# Side-chain replacements in a nanobody designed against choline binding protein F

The target was choline binding protein F from Streptococcus, possibly just one domain of it.

Target sequence: MKTGWQYLGNKWYYLRSSGAMATGWYQDGSTWYYLNTSNGAMTTGWFQVNGKWYYAYSSGALAVNTTVDGYYVNYNGEWVR

Starting nanobody, numbered sequentially along the chain: QVQLVETGGGLVQTGGSLRLSCKASGRTSDIATLGWFRQAPGKERDFVAKILVNGDSTTYADSVKGRFTISRDNASNMVYLLMNNLKPEDTAVYYCAARAFTSRSGNSYTLEYYWGQGTQVTVSS

Backbone model:
Amino acid sequence: MKTGWQYLGNKWYYLRSSGAMATGWYQDGSTWYYLNTSNGAMTTGWFQVNGKWYYAYSSGALAVNTTVDGYYVNYNGEWVR
Amino acid sequence: QVQLVETGGGLVQTGGSLRLSCKASGRTSDIATLGWFRQAPGKERDFVAKILVNGDSTTYADSVKGRFTISRDNASNMVYLLMNNLKPEDTAVYYCAARAFTSRSGNSYTLEYYWGQGTQVTVSS
């Protein structure tokens, strides 16, 4: 049974200890990731969840309390200014 | 997937005023920034003013500070440029611009520029 981060078809996925694929927000240590709710693929770049915009680095790590492309994302990763 | 249409250009005397309007349509909920650029004959397109849709923070080129005011009306998807104390060097085609989230692949987005067709402003001596 495979668990943890998996690279398949040029996309990253996370399998929980049960073997179930994670979807949505996932925290690995102090770092947040967003896994596509339809297929589990790790998100990179700008993305929208429930009307709010976020940025994930190429590693998948959520940008927080920083400026990306001239836009500030807060401690929750939300674009606010 | 954002369309921009400018109006309000024309001929005005030095020291005069003009208000440009721009209507945004299409995927307007994906817009992050609205703004104005201008291009005089033989010159490159230059930044004039921008406004962030979150919080309405504004930025101006040094050459227009204190004379031009950018504003927007979220309900009507309009952005405005009020131009006061116009000078001959303000003569240009003025372009409305949007920087908007544009889908690349799956749920991944990039920020891209969208442009209107432009409106001529001519300031006579």
């Amino acid at each position: 049974m495979k668990t943890g981060w998996q690279y398949l078809g040029n996309k990253w996925y996370y399998l929980r200890s049960s073997g179930a694929m994670a979807t949505g927000w996932y925290q690995d240590g102090s770092t947040w990731y967003y896994l596509n709710t339809s297929n589990g693929a790790m998100t990179t770049g700008w993305f929208q969840v429930n009307g709010k915009w976020y940025y994930a680095y190429s590693s998948g790590a959520l940008a927080v309390n920083t400026t990306v492309d001239g836009y500030y994302v807060n401690y929750n990763g939300e674009w606010v200014r | 997937q954002v369309q921009l249409v400018e109006t309000g250009g024309g001929l005005v005397q030095t020291g005069g005023s003009l208000r440009l309007s721009c209507k945004a349509s299409g995927r307007t909920s994906d817009i992050a920034t609205l703004g104005w650029f201008r291009q005089a004959p033989g010159k490159e397109r230059d930044f004039v003013a921008k406004i962030l849709v979150n919080g309405d923070s504004t930025t101006y080129a040094d050459s227009v500070k204190g004379r031009f005011t950018i504003s927007r009306d979220n309900a009507s998807n309009m952005v405005y440029l009020l131009m006061n104390n116009l000078k001959p060097e303000d003569t240009a085609v003025y372009y409305c611009a949007a920087r908007a989230f544009t889908s690349r692949s799956g749920n991944s987005y990039t920020l891209e520029y969208y442009w209107g067709q432009g409106t001529q402003v001519t300031v006579s001596s």

All structures and binding changes described here are a computational model's predictions, not experimental observations.

## Variant 1: R99S

In the starting design, R99 in the nanobody's CDR3 loop hydrogen-bonded to the backbone of target D69 and lay against target Y71. Replacing it with serine was predicted to be damaging, so the starting design remained the parent, the best design so far.

The model could not place this variant on the target with confidence. Serine can form hydrogen bonds, but it was probably too short to reach D69 or cover the tyrosine ring.

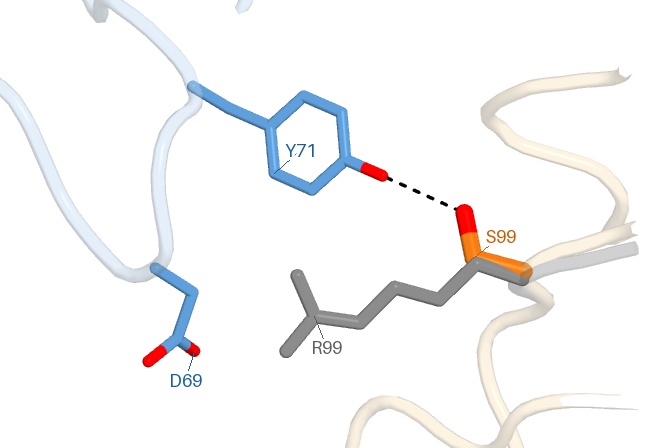
R99S near target D69 and Y71, with the old side chain in gray, the new one in orange and target residues in blue. Here and below, any dashes link polar atoms that lie close in one sampled model; the discussion ignores those that don't recur across predictions.

## Variant 2: N54Y

N54, in CDR2, rested on target W79 and made a hydrogen bond to its backbone. Tyrosine in its place was predicted to be damaging, and the parent was kept.

No reliable binding mode emerged. Stacking a ring on a tryptophan can be favorable, but it takes room and a suitable angle, which this position may not have offered.

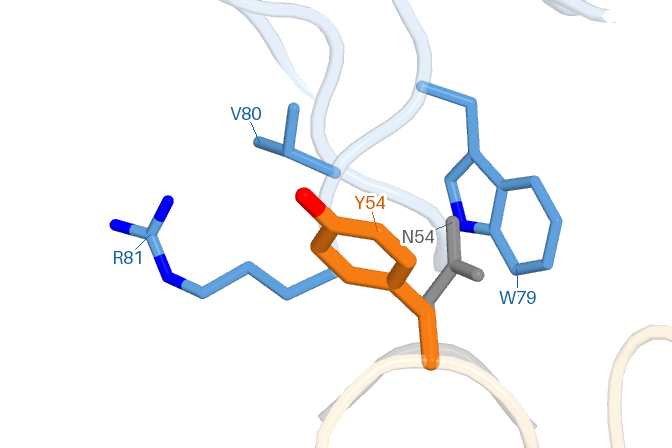
N54Y beside target W79, V80 and R81.

## Variant 3: F101L

The ring of F101 in CDR3 sat against target W46, W53 and W79. The change to leucine was predicted to be severely damaging and was dropped.

The arrangement of the complex became uncertain. Leucine is hydrophobic too, so the result suggests that this tryptophan cluster needed the size and flat face of an aromatic ring.

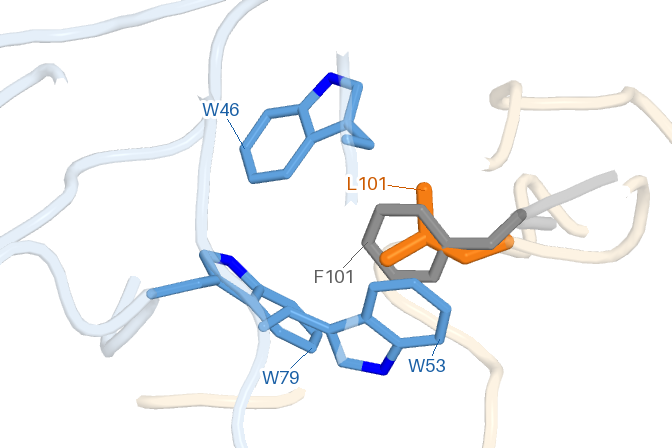
F101L among target W46, W53 and W79.

## Variant 4: N54K

Here lysine replaced N54, the CDR2 residue that touched target W79 and hydrogen-bonded to its backbone. The replacement was predicted to be advantageous, and this variant became the parent.

K54 gave up the hydrogen bond but lay along both W79 and V80 of the target. Elsewhere, nanobody N107 gained a hydrogen bond to the backbone of target Q48. Lysine's flexible hydrocarbon stem can follow a nonpolar surface while its charged tip stays in water, which may explain why it suited a site where rigid tyrosine did not.

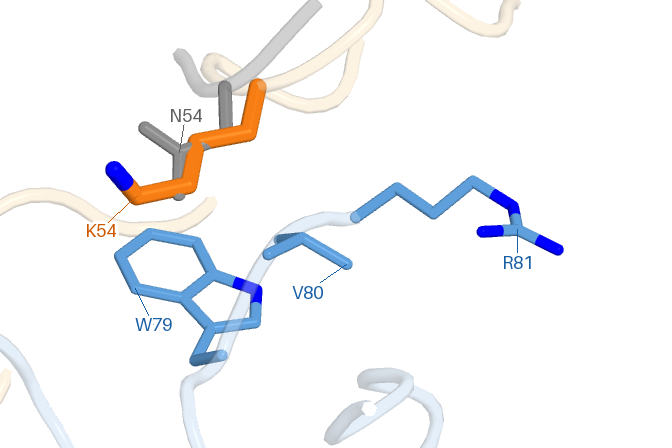
N54K next to target W79, V80 and R81.

## Variant 5: S108M

S108 in CDR3 formed a hydrogen bond with the backbone of target T44. Methionine was predicted to be tolerated, ranking about level with the parent, which stayed in place.

M108 only brushed target T43, T44 and W46. The serine's hydrogen bond therefore seemed dispensable, although the longer side chain found little to grip in exchange.

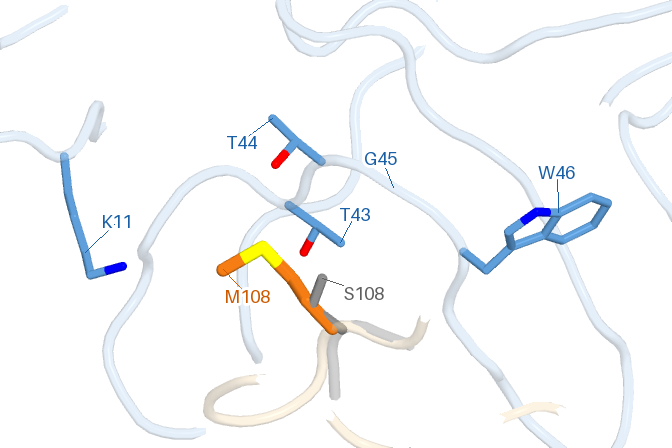
S108M with target K11, T43, T44, G45 and W46.

## Variant 6: R99Y+N107G

Both replacements fell in CDR3, where the parent's R99 hydrogen-bonded to the backbone of target D69, and N107 to that of target Q48. Together they were predicted to be damaging, and neither was kept.

Y99 leaned on target Y71 but lost the link to D69, while G107 had no lasting contact with the target. The bond from nanobody S108 to target T44 disappeared as well. Ring packing apparently did not make up for the lost polar contacts, and glycine may have loosened the loop, but the cost cannot be assigned to either replacement alone.

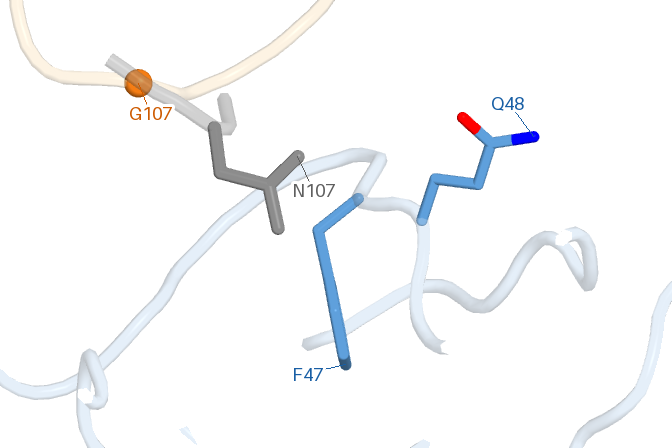
The N107G replacement near target F47 and Q48.

## Variant 7: S108T

Threonine added a methyl group to S108, the CDR3 residue bonded to the backbone of target T44. This was predicted to be damaging, leaving the parent unchanged.

T108 lost the hydrogen bond and merely grazed target T44 and W46, although nanobody K54 gained a bond to the backbone of target W79. The contacts do not explain the decline, since methionine shed the same bond at no evident cost. Threonine branches close to the backbone, and that may have sat awkwardly in this loop.

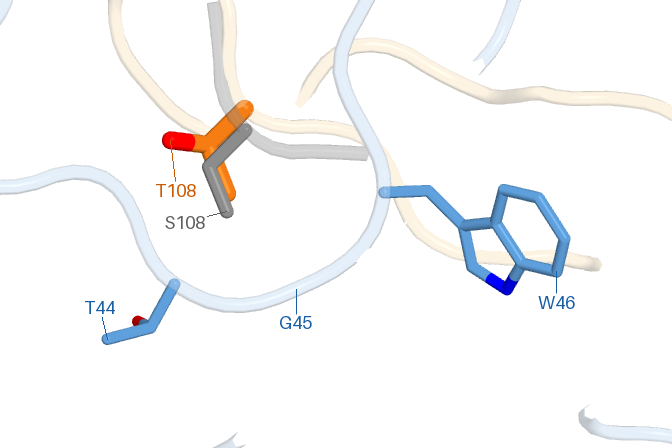
S108T alongside target T44, G45 and W46.

## Variant 8: Y109R

Y109 in CDR3 made a backbone-to-backbone hydrogen bond with target W46 and set its ring against W46 and W53. The prediction for arginine was strongly damaging, and the parent stood.

The model found no convincing way to dock the variant. Arginine could in principle keep the backbone bond and even lie on a tryptophan, so the likely problem was the exchange of a shape-matched ring for a flexible, charged chain.

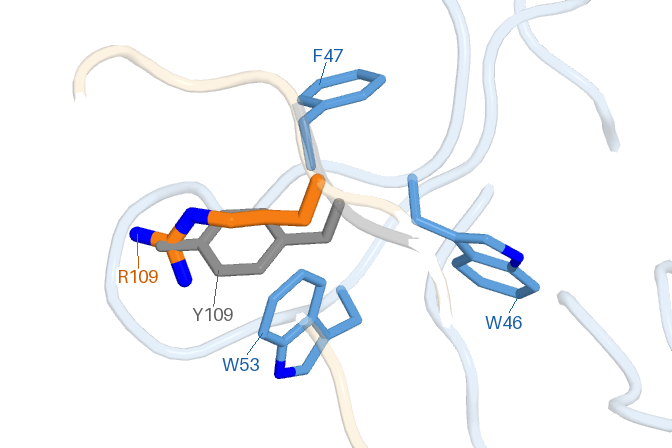
Y109R near target W46, F47 and W53.

## Variant 9: R99W

Tryptophan took the place of R99, the CDR3 residue that reached the backbone of target D69. The variant was predicted to be severely damaging and was set aside.

Its position on the target was unresolved. With serine, tyrosine (in a pair) and tryptophan all falling short, neither small size nor aromatic bulk appeared to substitute for arginine. Its long reach and positive tip probably suited the surroundings of the acidic D69.

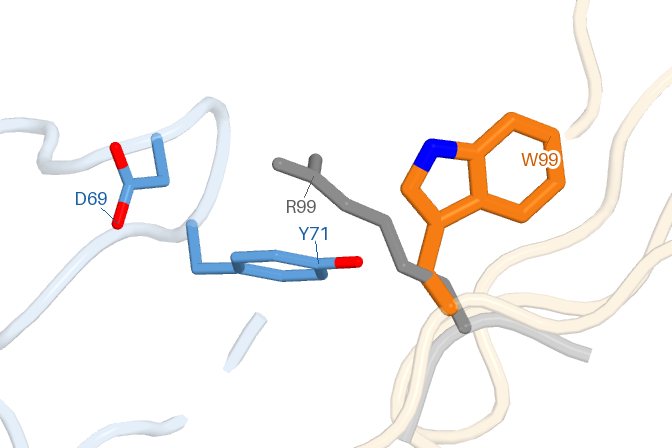
R99W beside target D69 and Y71.

## Variant 10: K54A

The parent's K54 stretched from CDR2 across target W79 and V80. Trimming it to alanine was predicted to be highly damaging, so lysine stayed.

No dependable complex was obtained. A methyl group offers neither lysine's extended packing nor asparagine's side-chain hydrogen bonding. Taken with the tyrosine result, this suggests that the position needed a side chain with some reach but without a bulky ring.

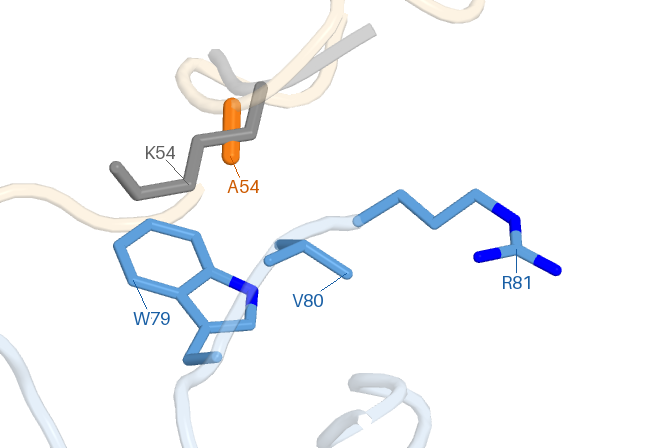
K54A with target W79, V80 and R81.

## Variant 11: L111Q

L111 in CDR3 nestled against target W46, D69 and Y71. Glutamine there was predicted to be strongly damaging and was not carried forward.

The model lost confidence in how the proteins met. Glutamine is close to leucine in size, which points to polarity as the likely cause: burying an amide between aromatic rings is costly unless it finds hydrogen-bond partners.

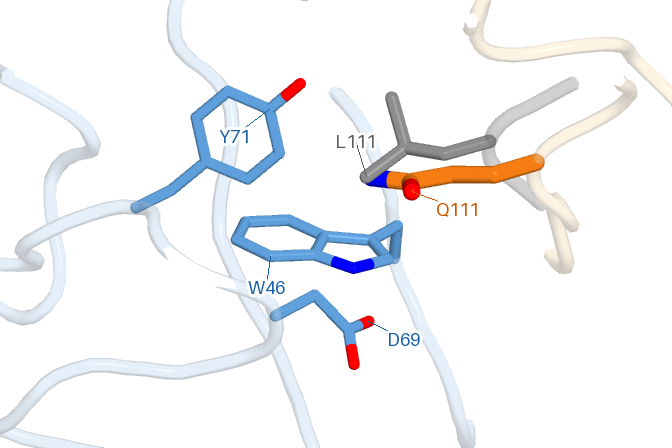
L111Q among target W46, D69 and Y71.

## Variant 12: V53L+F101H

V53 in CDR2 touched target W79, and F101 in CDR3 touched W46, W53 and W79. Changing them to leucine and histidine was predicted to be severely damaging, and the parent was retained.

There was no trustworthy structure from which to read new contacts. Histidine is smaller and more polar than phenylalanine, and F101 had already looked sensitive, making it a plausible culprit. However, V53L was not tested alone and could also have crowded W79.

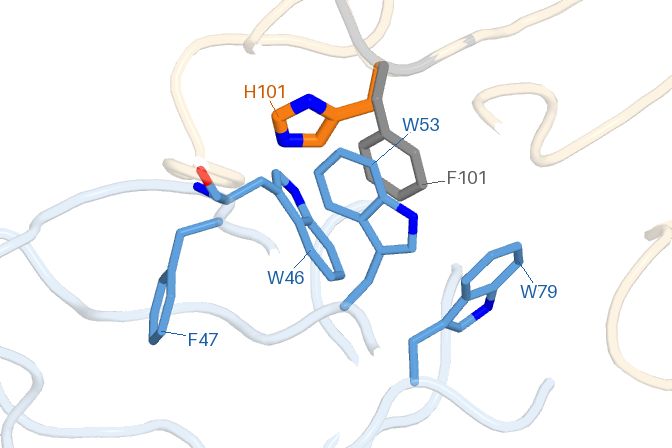
F101H with target W46, F47, W53 and W79, shown with the variant laid onto the parent's pose.

## Variant 13: S29L+L52I

S29 in CDR1 made only glancing contact with target W53, while L52 in CDR2 rested on target Y71. The pair of replacements was predicted to be advantageous, and both passed into the new parent.

I52 still rested on Y71, L29 made no consistent target contact, and nanobody N107 lost its bond to the backbone of target Q48. These contacts do not account for the gain. A subtle change in loop shape or in the fit against Y71 is possible, but neither replacement can be credited separately.

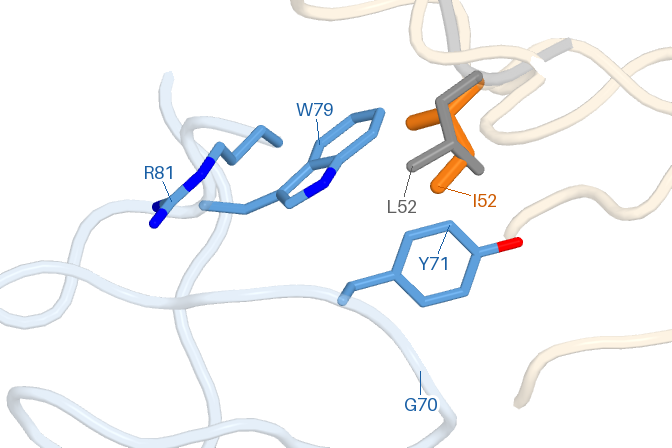
L52I near target G70, Y71, W79 and R81.

## Variant 14: A32G

The methyl group of A32 in CDR1 was tucked against target Y71 and W79. Its removal was predicted to be tolerated, with no clear difference from the parent, so alanine was kept.

G32 had only faint contact with those rings, but the backbone of neighboring T33 gained a hydrogen bond to target Y71. That bond may have offset the lost packing.

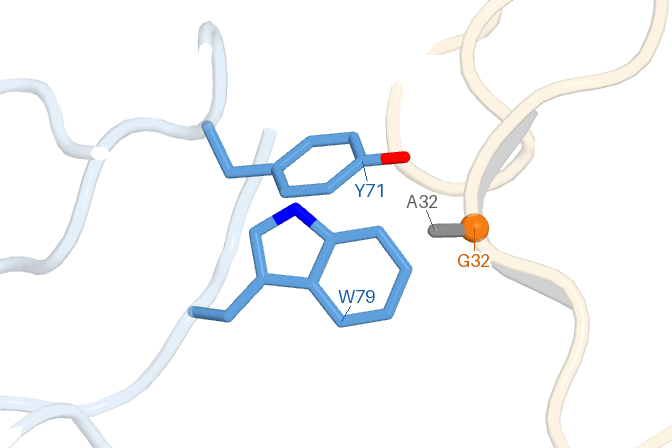
A32G beside target Y71 and W79.

## Variant 15: S103P

S103 in CDR3 had no persistent contact with the target. Proline at this position was predicted to be advantageous, and the variant took over as parent.

P103 did not engage the target either, but contacts shifted elsewhere. D30 in CDR1 gained hydrogen bonds to target Q48 and W53 and also packed against W53. Meanwhile, nanobody R99 lost its bond to the backbone of target D69, and L111 stopped packing against D69. Proline restricts the backbone, so it may have steadied CDR3 in a shape that let CDR1 settle onto the target.

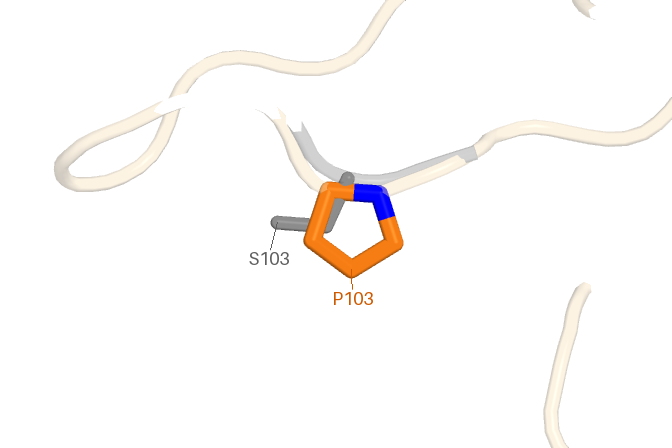
S103P, with no target residue close enough to be drawn.

## Variant 16: D30T+Y109L

D30 in CDR1 now hydrogen-bonded to target Q48 and W53 and lay against W53. Y109 in CDR3 packed against W46 and W53 and paired with the backbone of W46. Replacing them with threonine and leucine was predicted to be highly damaging, and both were discarded.

The model could not settle on a binding mode. Losing the carboxylate and the aromatic ring probably stripped support from W53 on both fronts. This agreed with the Y109R result, though it did not isolate the role of either residue.

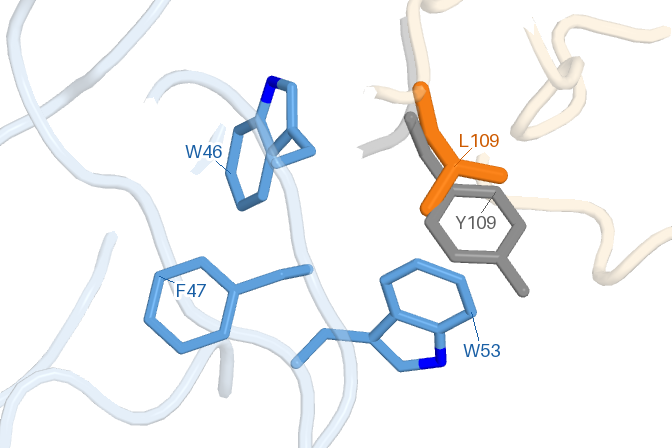
The Y109L replacement near target W46, F47 and W53.

## Variant 17: A32Y

Tyrosine replaced A32, the CDR1 residue that sat against target Y71 and W79. The outcome was predicted to be severely damaging, and the parent was unchanged.

No credible docked structure resulted. Since glycine had been tolerated, the simplest reading is a shortage of space: the target's rings were already close, and another ring would have pushed the surfaces apart.

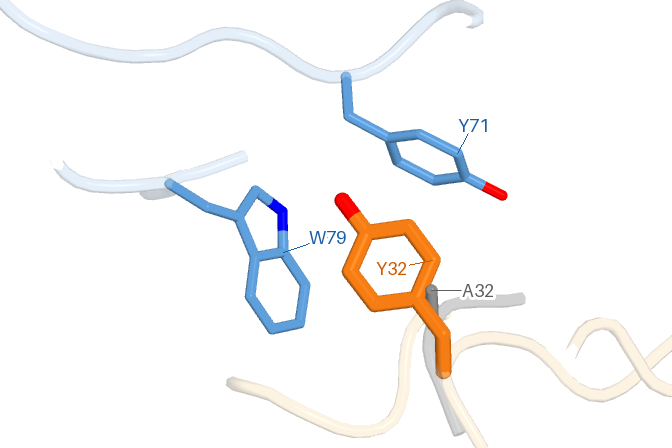
A32Y next to target Y71 and W79.

## Variant 18: S105E

S105 in CDR3 made no regular contact with the target. Glutamate was predicted to be tolerated, performing about as well as the parent, and was not adopted.

E105 formed a salt bridge with target K11, and nanobody I52 picked up contact with target W79. Charge pairs at the rim of an interface often add little because water competes for both partners, which may be why these contacts brought no clear benefit.

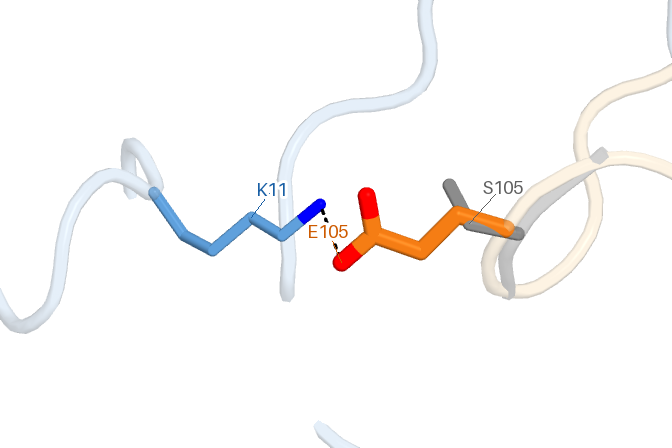
S105E with target K11.

## The best design and what the target wants

The best design was variant 15, which carried S29L+L52I+N54K+S103P. It was predicted to bind far better than the starting nanobody, with a confidently modelled interface.

Final sequence: QVQLVETGGGLVQTGGSLRLSCKASGRTLDIATLGWFRQAPGKERDFVAKIIVKGDSTTYADSVKGRFTISRDNASNMVYLLMNNLKPEDTAVYYCAARAFTPRSGNSYTLEYYWGQGTQVTVSS

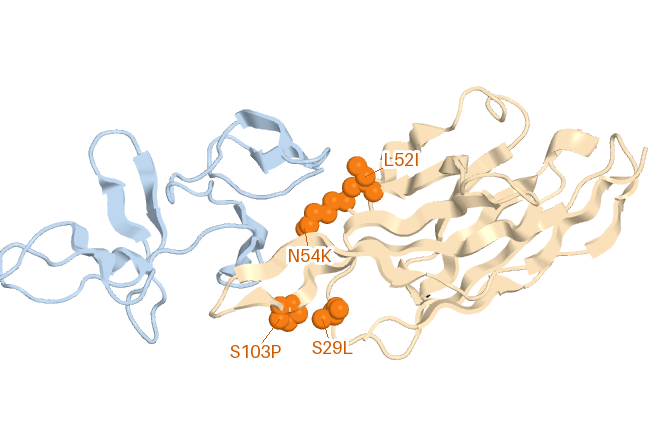
The whole final complex, with the target in pale blue, the nanobody in pale orange and side chains that differ from the start as orange spheres.

The predictions favored close coverage of the target's aromatic residues W46, W53, Y71 and W79. On the nanobody, that meant aromatic rings at F101 and Y109, a nonpolar side chain at L111 and a small residue at position 32. I52 and V53 added hydrophobic packing on target Y71 and W79, respectively, while the long, flexible K54 covered W79 and V80.

Polar contacts surrounded this core. Arginine was the preferred residue at position 99, and in the final model it formed a salt bridge with target D69. Nanobody D30 hydrogen-bonded to target Q48 and W53, T33 to Y71, N107 to T43 and S108 to the backbone of T44, though these bonds were not all shown to be necessary. Proline at 103 was favored without touching the target, probably through loop shape.

The predictions argued against giving up the rings at 101 or 109, making 111 polar, putting bulky rings at 32, 54 or 99, trimming 54 or 99 to a small residue, and using threonine at 108. Extra contacts at the rim, such as a salt bridge to target K11, were not enough to improve predicted binding.